# Mutations in an antibody Fv against a DUF6471 domain-containing protein

The target was a DUF6471 domain-containing protein from Pseudomonadota, possibly a single domain of it.

Target sequence (residues unprefixed): MITQPDWTERASRYLKAELKRQGVTYDDLAARLNAIGFQETKASISNKISRGAFTAAFFLAALHVAGAQVVRIDDA

Starting Fv (heavy chain H: and light chain L:, each numbered sequentially): VH: QVQLVQSGAEVKKPGASVKVSCKASGYTFTNFLYHWVRQAPGQRPEWMGWIYPRYGHSKYSQKFQDRVNLTRDTSASTVFMELINLRFEDTAIYYCIRSGDYMPWGQGTLVTVSS VL: EIVLTQSPLSLPVTLGQPASISCRSSQDPQDSDGDVDLNWFQQRPGQSPRRLIYKASKRDSGVPDRFSGSGSGTDFTLRISRVEAEDIGVYYCMQHENAIMTFGQGTRLEIK

In silico complex, binder last:
């Protein structure tokens, strides 16, 4: 049985993997997100990604500014 | 391969302005921040600001915010740094740098301010 | 505001001998994943800066293995195991803070 904690860990791993694939550091990600109206720091990004309980809005925006165009659920 | 190619050296008089270009190739231009850093003779490199070409948003060093303007031309994959009201101490090599783990530097542009 | 403090500022060395350069950061560069945003640059006379080390300890492409980086917390070291003539120049540490790049004062490496 897959539980909510399993899905938060999958979300965390997915976003980490995509950021590394795109060559985007957390410091860089914060700057990009803030350019579109977010209020992030390197520390807040690190905490959100580590917990995996970030909002869908944060997830989609982070992938967008990192240069991702597709989310593949099977890769999560 | 990602390359950042900058415009050539410039000689300017005090009070003039200079605009340095930095053309990116090899990657999607708008997906990265582009930093500008200068290095005066004998000094450490000094951060001036960055631009995010996707939205045209920029952040400036407090020291330079009144005199520097960062712009882009997305159709030419190029970012620009304009510094106005030049002083003798603005004599430096100006570098553009793309953000990220692989952090390529442009070759540098020497700007000399002399009367 | 991050301050990077290098020591020594001038380092005369004998060819073939080791050299060590220290960088102390006013703010721990480590993130929650254990990655450390501390970089080392080499600037040879008359040349542009070249990155040697990133993430505190990883050599950049084409950097000889005689260069190594180490450190944790706020204290970091660049080590050259055997100094060669081509290593003459100024060495800088660098760290990001809110997408601002901060450089150390530089360490001038010279041959005795």
């Amino acid at each position: 049985m897959i539980t909510q904690p399993d899905w938060t860990e999958r979300a965390s791993r997915y976003l980490k993997a995509e950021l590394k694939r795109q060559g985007v550091t957390y410091d860089d990600l914060a700057a990009r997100l803030n350019a579109i109206g977010f209020q992030e720091t390197k520390a807040s990004i690190s905490n959100k990604i580590s917990r995996g309980a970030f909002t869908a809005a944060f997830f989609l925006a982070a992938l967008h500014v990192a240069g991702a165009q597709v989310v593949r659920i099977d890769d999560a | 391969q990602v390359q950042l190619v900058q415009s050539g050296a410039e000689v300017k008089k005090p009070g003039a302005s200079v605009k340095v270009s930095c053309k990116a190739s090899g990657y999607t231009f708008t997906n990265f921040l582009y930093h500008w850093v200068r290095q005066a003779p004998g000094q450490r490199p000094e951060w001036m600001g960055w631009i995010y070409p996707r939205y045209g948003h920029s952040k400036y060093s407090q020291k330079f915010q009144d005199r520097v303007n960062l712009t882009r031309d997305t159709s030419a994959s190029t970012v620009f740094m304009e510094l106005i009201n030049l002083r003798f101490e603005d004599t430096a090599i100006y570098y553009c740098i793309r953000s990220g783990d692989y952090m390529p530097w442009g070759q540098g542009t020497l700007v000399t301010v002399s009367s | 505001e991050i301050v990077l403090t290098q020591s020594p500022l001038s380092l005369p060395v004998t060819l073939g001998q080791p050299a060590s350069i220290s960088c102390r950061s006013s703010q721990d560069p480590q993130d929650s994943d254990g990655d450390v945003d501390l970089n080392w640059f080499q600037q040879r006379p008359g040349q542009s800066p070249r990155r040697l080390i990133y993430k505190a300890s990883k050599r950049d492409s084409g950097v000889p293995d005689r260069f190594s980086g180490s450190g944790s917390g706020t204290d970091f070291t660049l080590r050259i195991s055997r100094v060669e003539a081509e290593d003459i120049g100024v060495y800088y540490c660098m760290q990001h803070e809110n997408a601002i790049m901060t450089f150390g004062q530089g360490t001038r490496l010279e041959i005795k």

All structures and binding outcomes here were predicted by modelling, not measured.

Mutant 1. H:R54S in CDR-H2 and L:E97K in CDR-L3 replaced residues that only grazed the target, at H64 and D27 respectively. The mutant was a poorer predicted binder, so the starting Fv remained the working design. No reliable pose emerged, and the faint original contacts did not explain the loss.

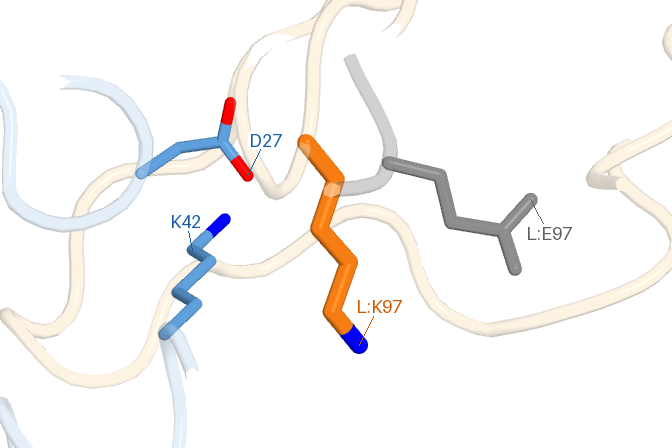
L:E97K is overlaid on the earlier design's pose near target D27 and K42, with the old side chain gray, the new one orange and target residues blue. Each close-up shows one of several predicted models, with close polar atoms joined by dashes; the discussion ignores those that don't recur across predictions.

Mutant 2. H:F32Q changed a CDR-H1 residue that brushed Q22 and R32. H:Y52K replaced a CDR-H2 tyrosine that lay against R32 and A35 and hydrogen-bonded to the V65 backbone. Predicted binding was weaker, and the pair was dropped. The model found no dependable pose, but swapping a packing ring for a positive charge beside R32 was a plausible cause.

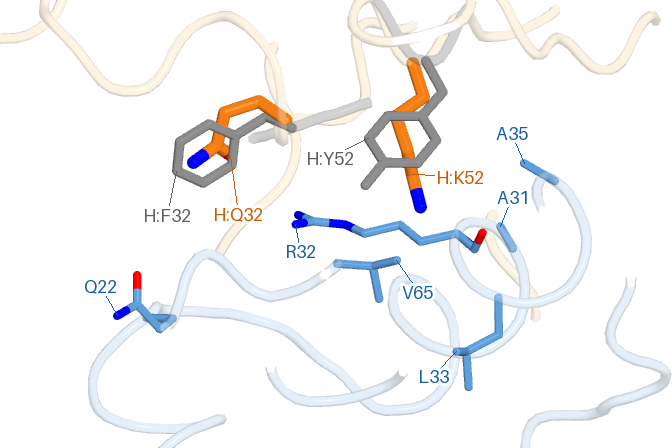
H:Y52K and H:F32Q are overlaid on the earlier design's pose near target Q22, R32, A35 and V65.

Mutant 3. H:Y52V put a short, branched side chain in place of the same tyrosine, while L:K55D reversed a CDR-L2 charge that had no steady target contact. The modelled interface deteriorated, and neither mutation was kept. The pose was again uncertain. Valine may have been too small to cover R32 and A35, although the charge reversal could also have contributed.

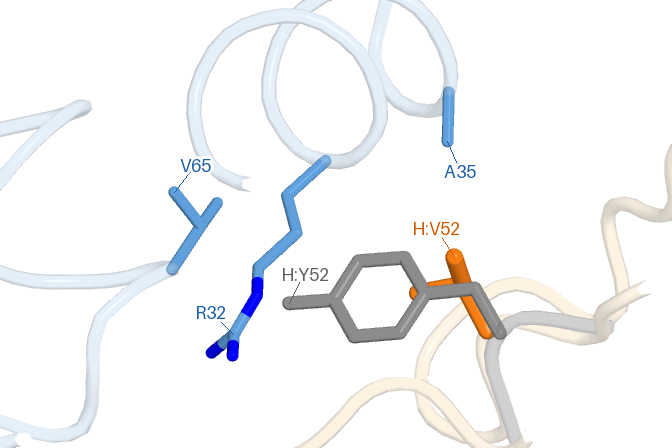
H:Y52V is shown with target R32, A35 and V65.

Mutant 4. H:S99K replaced a CDR-H3 serine that hydrogen-bonded to D28. L:D33Y replaced a CDR-L1 aspartate that formed a salt bridge with K16 and both packed against and hydrogen-bonded to Y26. The combination was predicted to be damaging and was discarded. With no trustworthy pose, the reason could only be inferred: tyrosine could not preserve the charge pairing, and lysine may have been too long for the serine's place.

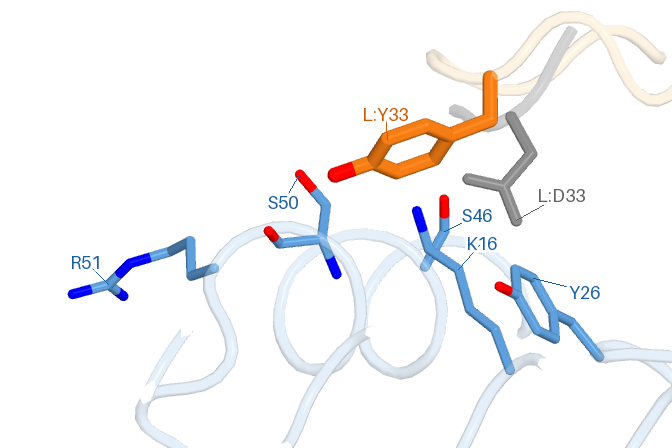
L:D33Y is overlaid on the earlier design's pose near target K16, Y26 and S46.

Mutant 5. Both L:P29D and L:S32A fell in CDR-L1. The proline had scarcely reached K42, while the serine hydrogen-bonded to S46 through both side chain and backbone. Predicted binding was much stronger, and this became the working design. L:D29 made a backbone hydrogen bond to K42, and L:A32 packed against S46 while keeping its own backbone bond. Elsewhere, L:H96 gained a hydrogen bond to D27 and H:Y52 lost its bond to V65. Removing proline freed a backbone NH and may have let the loop settle with an acid near K42. The serine hydroxyl appeared dispensable, though neither mutation could be credited alone.

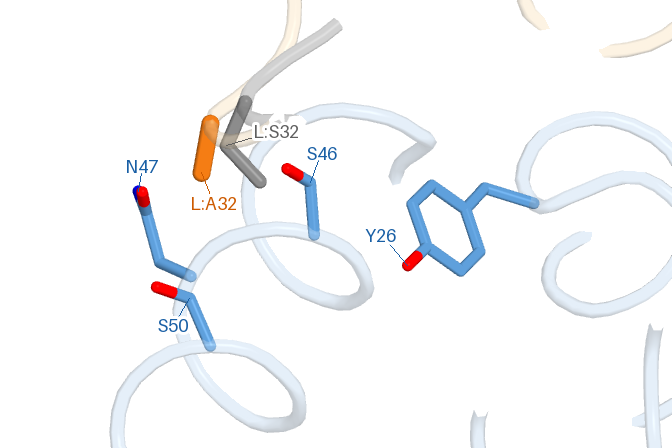
L:S32A is shown with target Y26, S46, N47 and S50.

Mutant 6. H:R54K shortened an arginine that by then hydrogen-bonded to the H64 backbone, and L:H96F replaced the CDR-L3 histidine bonded to D27. The modelled interface improved, and both mutations were carried forward. H:K54 only skimmed H64, L:F96 packed against D27, and a salt bridge between L:D37 and K42 disappeared. A better fit of the phenyl ring may have outweighed these polar losses, but the contacts offered no clear explanation.

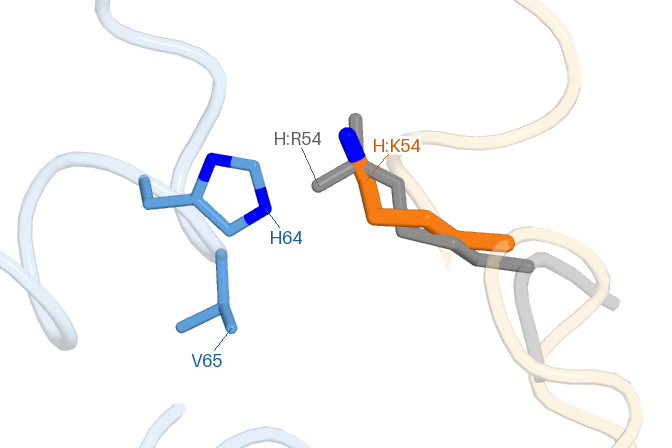
H:R54K is shown with target H64 and V65.

Mutant 7. H:H57K changed a CDR-H2 residue resting on A35. H:D101S changed a CDR-H3 residue that packed against the target loop at G23 and shared a backbone-to-backbone hydrogen bond with it. The result was a better predicted binder and became the working design. Both new residues kept the old contacts, while H:W50 lost its packing on A31. Together the mutations made the Fv more positive, which may have suited the acidic D27 and D28, although no new contact supported that idea.

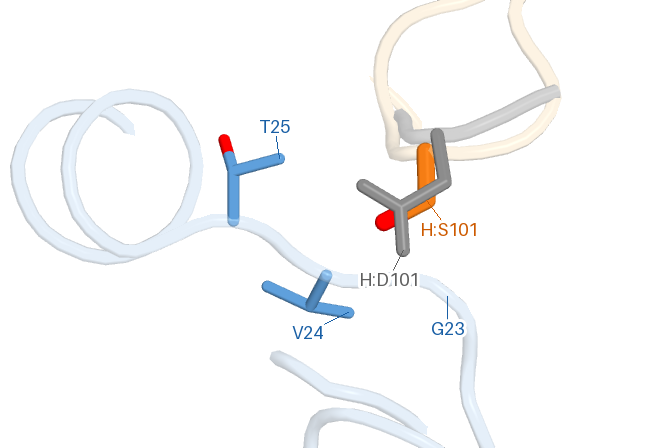
H:D101S is shown with target G23, V24 and T25.

Mutant 8. H:N31D altered a CDR-H1 residue whose backbone hydrogen-bonded to R32. H:Y55L replaced a CDR-H2 tyrosine that packed against I36 and hydrogen-bonded to H64. The pair was predicted to diminish binding and was not kept. H:D31 retained the backbone bond but formed no salt bridge with R32. H:L55 packed against A35 and I36, and H:K57 gained a bond to the A35 backbone. These additions may not have made up for losing the tyrosine's ring and its bond to H64.

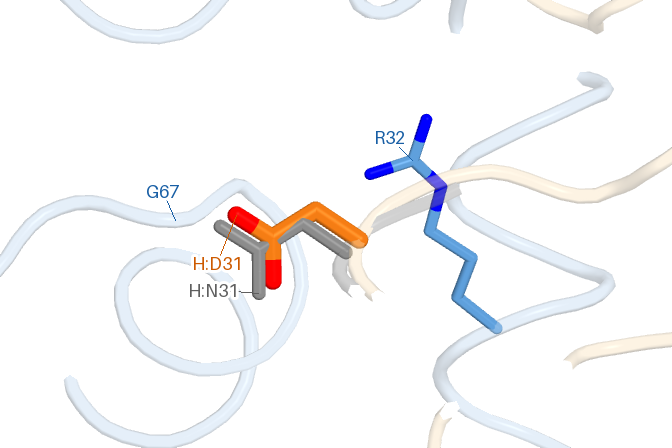
H:N31D is shown with target R32 and G67.

Mutant 9. H:Y52D replaced the tyrosine lying on R32 and A35, and L:F96N replaced the phenylalanine lying on D27. The modelled interface deteriorated sharply, and the working design stood. H:D52 did form a salt bridge with R32, but L:N96 hardly reached D27 and L:D31 lost its packing on Y26. New contacts from H:T30 to R32, H:W50 to A31 and H:Y55 to A35 did not compensate. The likely cost was the loss of broad aromatic surfaces, which an exposed salt bridge, competing with water, could not repay.

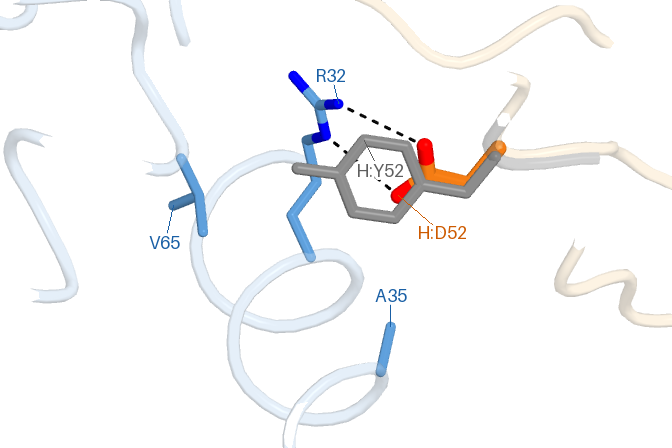
H:Y52D is shown with target R32, A35 and V65.

Mutant 10. H:S99G removed the side chain hydrogen-bonded to D28, and L:F96M exchanged the ring on D27 for a flexible nonpolar chain. The pair was predicted to be tolerated, with no real gain, and was not adopted. Both new residues made only glancing contact, and H:G100 lost its backbone bond to D28. The contacts did not explain why this cost so little, but neither the serine hydroxyl nor the ring at L:96 appeared essential.

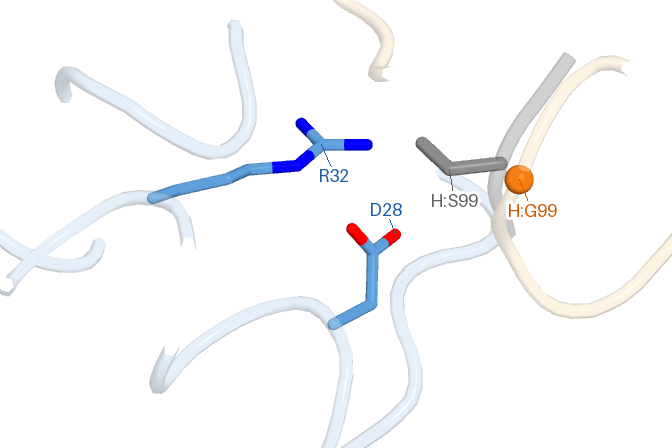
H:S99G is shown with target D28 and R32.

Mutant 11. H:M103L changed a CDR-H3 residue with no steady target contact, and L:E97D shortened the glutamate that grazed D27. These conservative mutations were predicted to boost binding, and both entered the working design. H:L103 still made no steady contact, and L:D97 still only grazed D27. Any benefit was probably indirect, perhaps through the way the loops were supported.

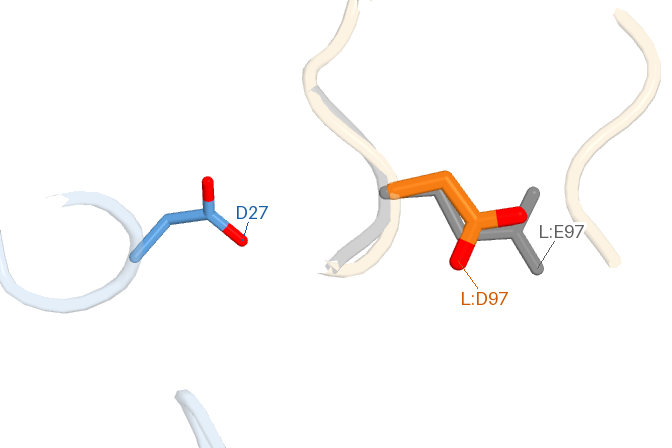
L:E97D is shown with target D27.

Mutant 12. H:Y34H in CDR-H1 and L:Q30E in CDR-L1 both altered residues without steady contact with the target. Predicted binding was essentially unchanged, and the working design was retained. Neither replacement engaged the target, which probably explained the lack of effect.

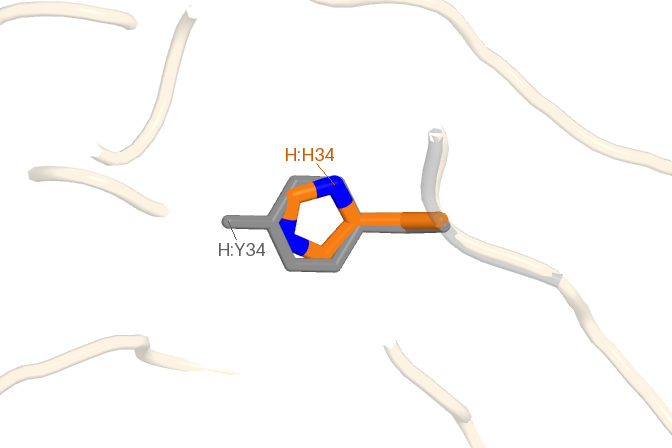
H:Y34H is shown, with no target residue close enough to be drawn.

Mutant 13. L:V36I enlarged a CDR-L1 residue that had no lasting target contact, while L:A99G trimmed a CDR-L3 residue whose backbone hydrogen-bonded to D27. The modelled interface was about as good as before, and the mutations were left out. L:I36 stayed clear of the target, and L:G99 kept the backbone bond, which needed no side chain. H:W50 gained packing on A31 and A35, and H:S99 gained a bond to R32, without any evident benefit.

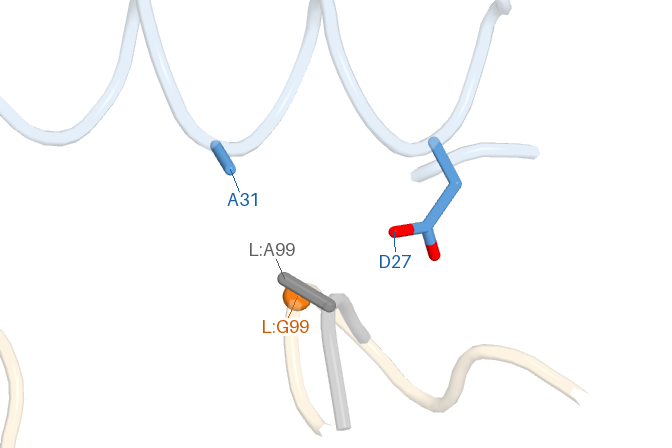
L:A99G is shown with target D27 and A31.

Mutant 14. H:F32S replaced the phenylalanine at the fringe of Q22 and R32. L:D29W replaced an aspartate that by then held K42 through packing, a salt bridge and a backbone hydrogen bond. This was a poorer predicted binder and was set aside. H:S32 only brushed R32, and L:W29 kept just the backbone bond. L:D37 lost its salt bridge to K42, which had reappeared in the working design, and H:G100 lost its bond to D28. Leaving K42 without its acidic partners was a likely cause, though the phenylalanine may also have supported CDR-H1.

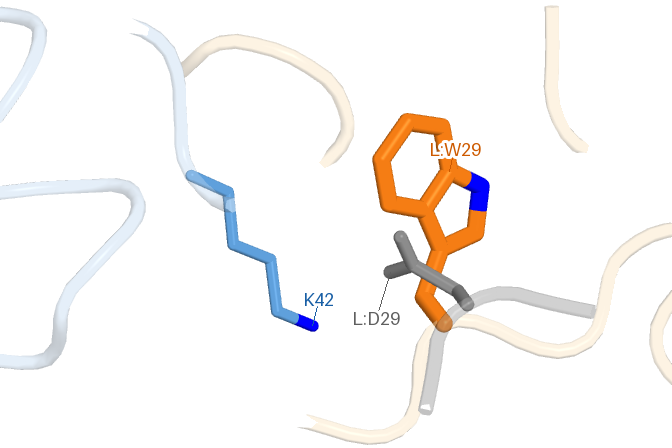
L:D29W is shown with target K42.

Mutant 15. L:Q30E recurred, this time with L:I100T in CDR-L3; neither original residue touched the target consistently. The pair was predicted to be neutral and was not carried forward. The new residues made no steady contacts either. As in mutant 12, an extra acid at L:30 brought no apparent gain, suggesting that charge in this loop needed a partner within reach.

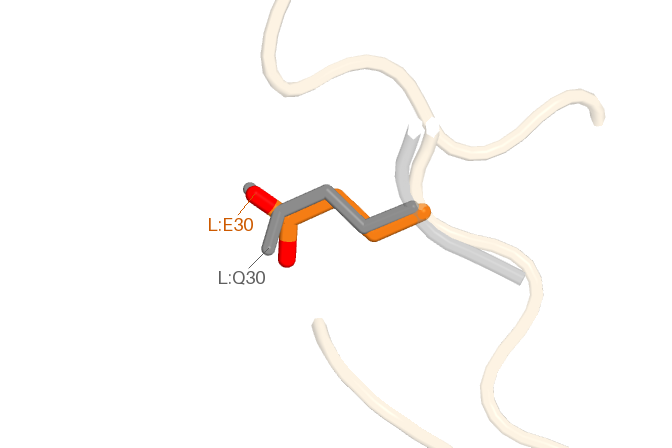
L:Q30E is shown, with no target residue close enough to be drawn.

Mutant 16. H:S99N enlarged the serine bonded to D28, and L:D37P replaced the CDR-L1 aspartate salt-bridged to K42. Predicted binding was far weaker, and both mutations were rejected. H:N99 still hydrogen-bonded to D28, but L:P37 scarcely met K42. H:G100 lost its bond to D28 and L:A32 its packing on S46, while H:W50 gained packing on A31. Since mutant 6 had fared well without the L:D37 salt bridge, distortion of CDR-L1 by proline or crowding by asparagine seemed likelier than the lost bridge alone.

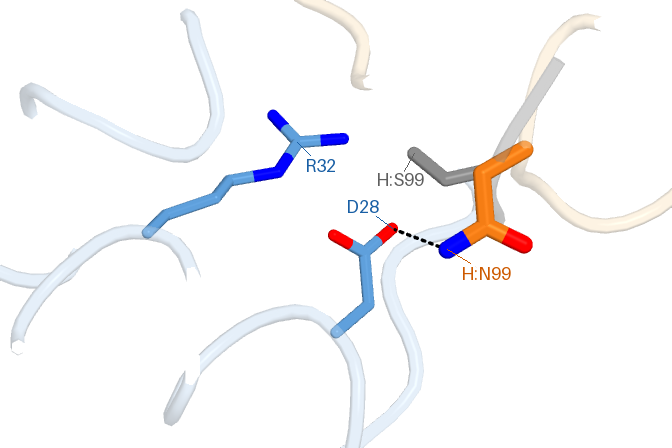
H:S99N is shown with target D28 and R32.

Mutant 17. H:S99W and H:S101Y put large aromatics in place of the CDR-H3 serines that contacted D28 and G23 respectively. The modelled interface deteriorated, leaving the working design as it was. H:W99 packed against D27, D28 and A31, and H:Y101 kept its G23 contacts and reached T25. However, the backbone bonds from H:G100 to D28 and L:N98 to D27 were lost, along with the L:D37 salt bridge, and L:D29 came close to the like-charged D27. The added bulk probably shifted the Fv away from its polar contacts.

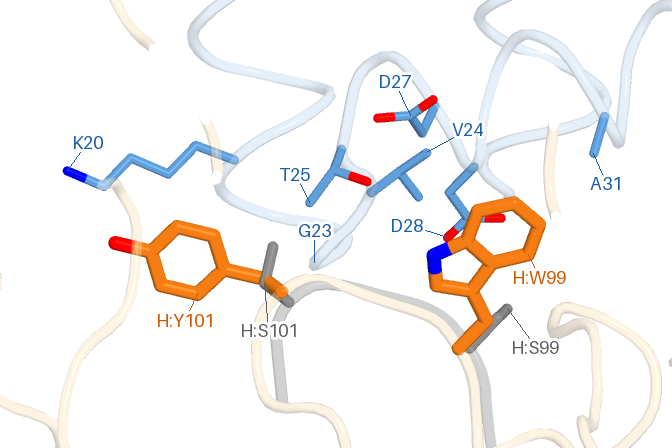
H:S99W and H:S101Y are shown with target G23, T25, D27, D28 and A31.

The best design overall was mutant 11, a far better predicted binder than the starting Fv, with a confidently modelled interface. It carried H:R54K, H:H57K, H:D101S, H:M103L, L:P29D, L:S32A, L:H96F and L:E97D.

Final Fv: VH: QVQLVQSGAEVKKPGASVKVSCKASGYTFTNFLYHWVRQAPGQRPEWMGWIYPKYGKSKYSQKFQDRVNLTRDTSASTVFMELINLRFEDTAIYYCIRSGSYLPWGQGTLVTVSS VL: EIVLTQSPLSLPVTLGQPASISCRSSQDDQDADGDVDLNWFQQRPGQSPRRLIYKASKRDSGVPDRFSGSGSGTDFTLRISRVEAEDIGVYYCMQFDNAIMTFGQGTRLEIK

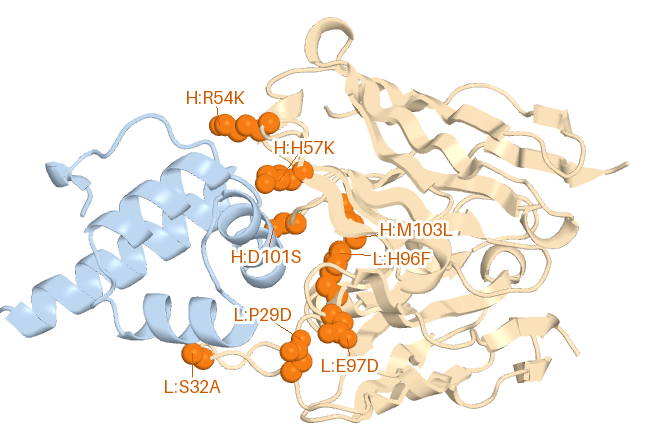
The final complex is shown with the target pale blue, the binder pale orange and the side chains that differ from the start as orange spheres.

The predictions favored an acidic CDR-L1 facing the target's lysines, with L:D29 and L:D37 paired with K42, and L:D33 paired with K16 and hydrogen-bonded to Y26. A small L:A32 sat against S46, alongside L:D31. On the heavy chain they favored tyrosines, H:Y52 across R32 and A35 and H:Y55 against I36 and H64, flanked by H:L33 on R32 and H:K57 on A35.

Much of the remaining interface ran through the binder's backbone: H:N31 to R32, H:G100 to D28, H:S101 to G23, and L:N98 and L:A99 to D27. These bonds appeared best served by a small residue at H:99, serine or glycine. At L:96, beside D27, phenylalanine was favored and methionine appeared tolerable.

The predictions argued against replacing the CDR-H2 tyrosines, enlarging H:99, and exchanging the contacting CDR-L1 aspartates for aromatics or proline. Extra contacts were no advantage when they displaced the existing ones. Because every mutant combined two mutations, these preferences remained inferences about individual positions.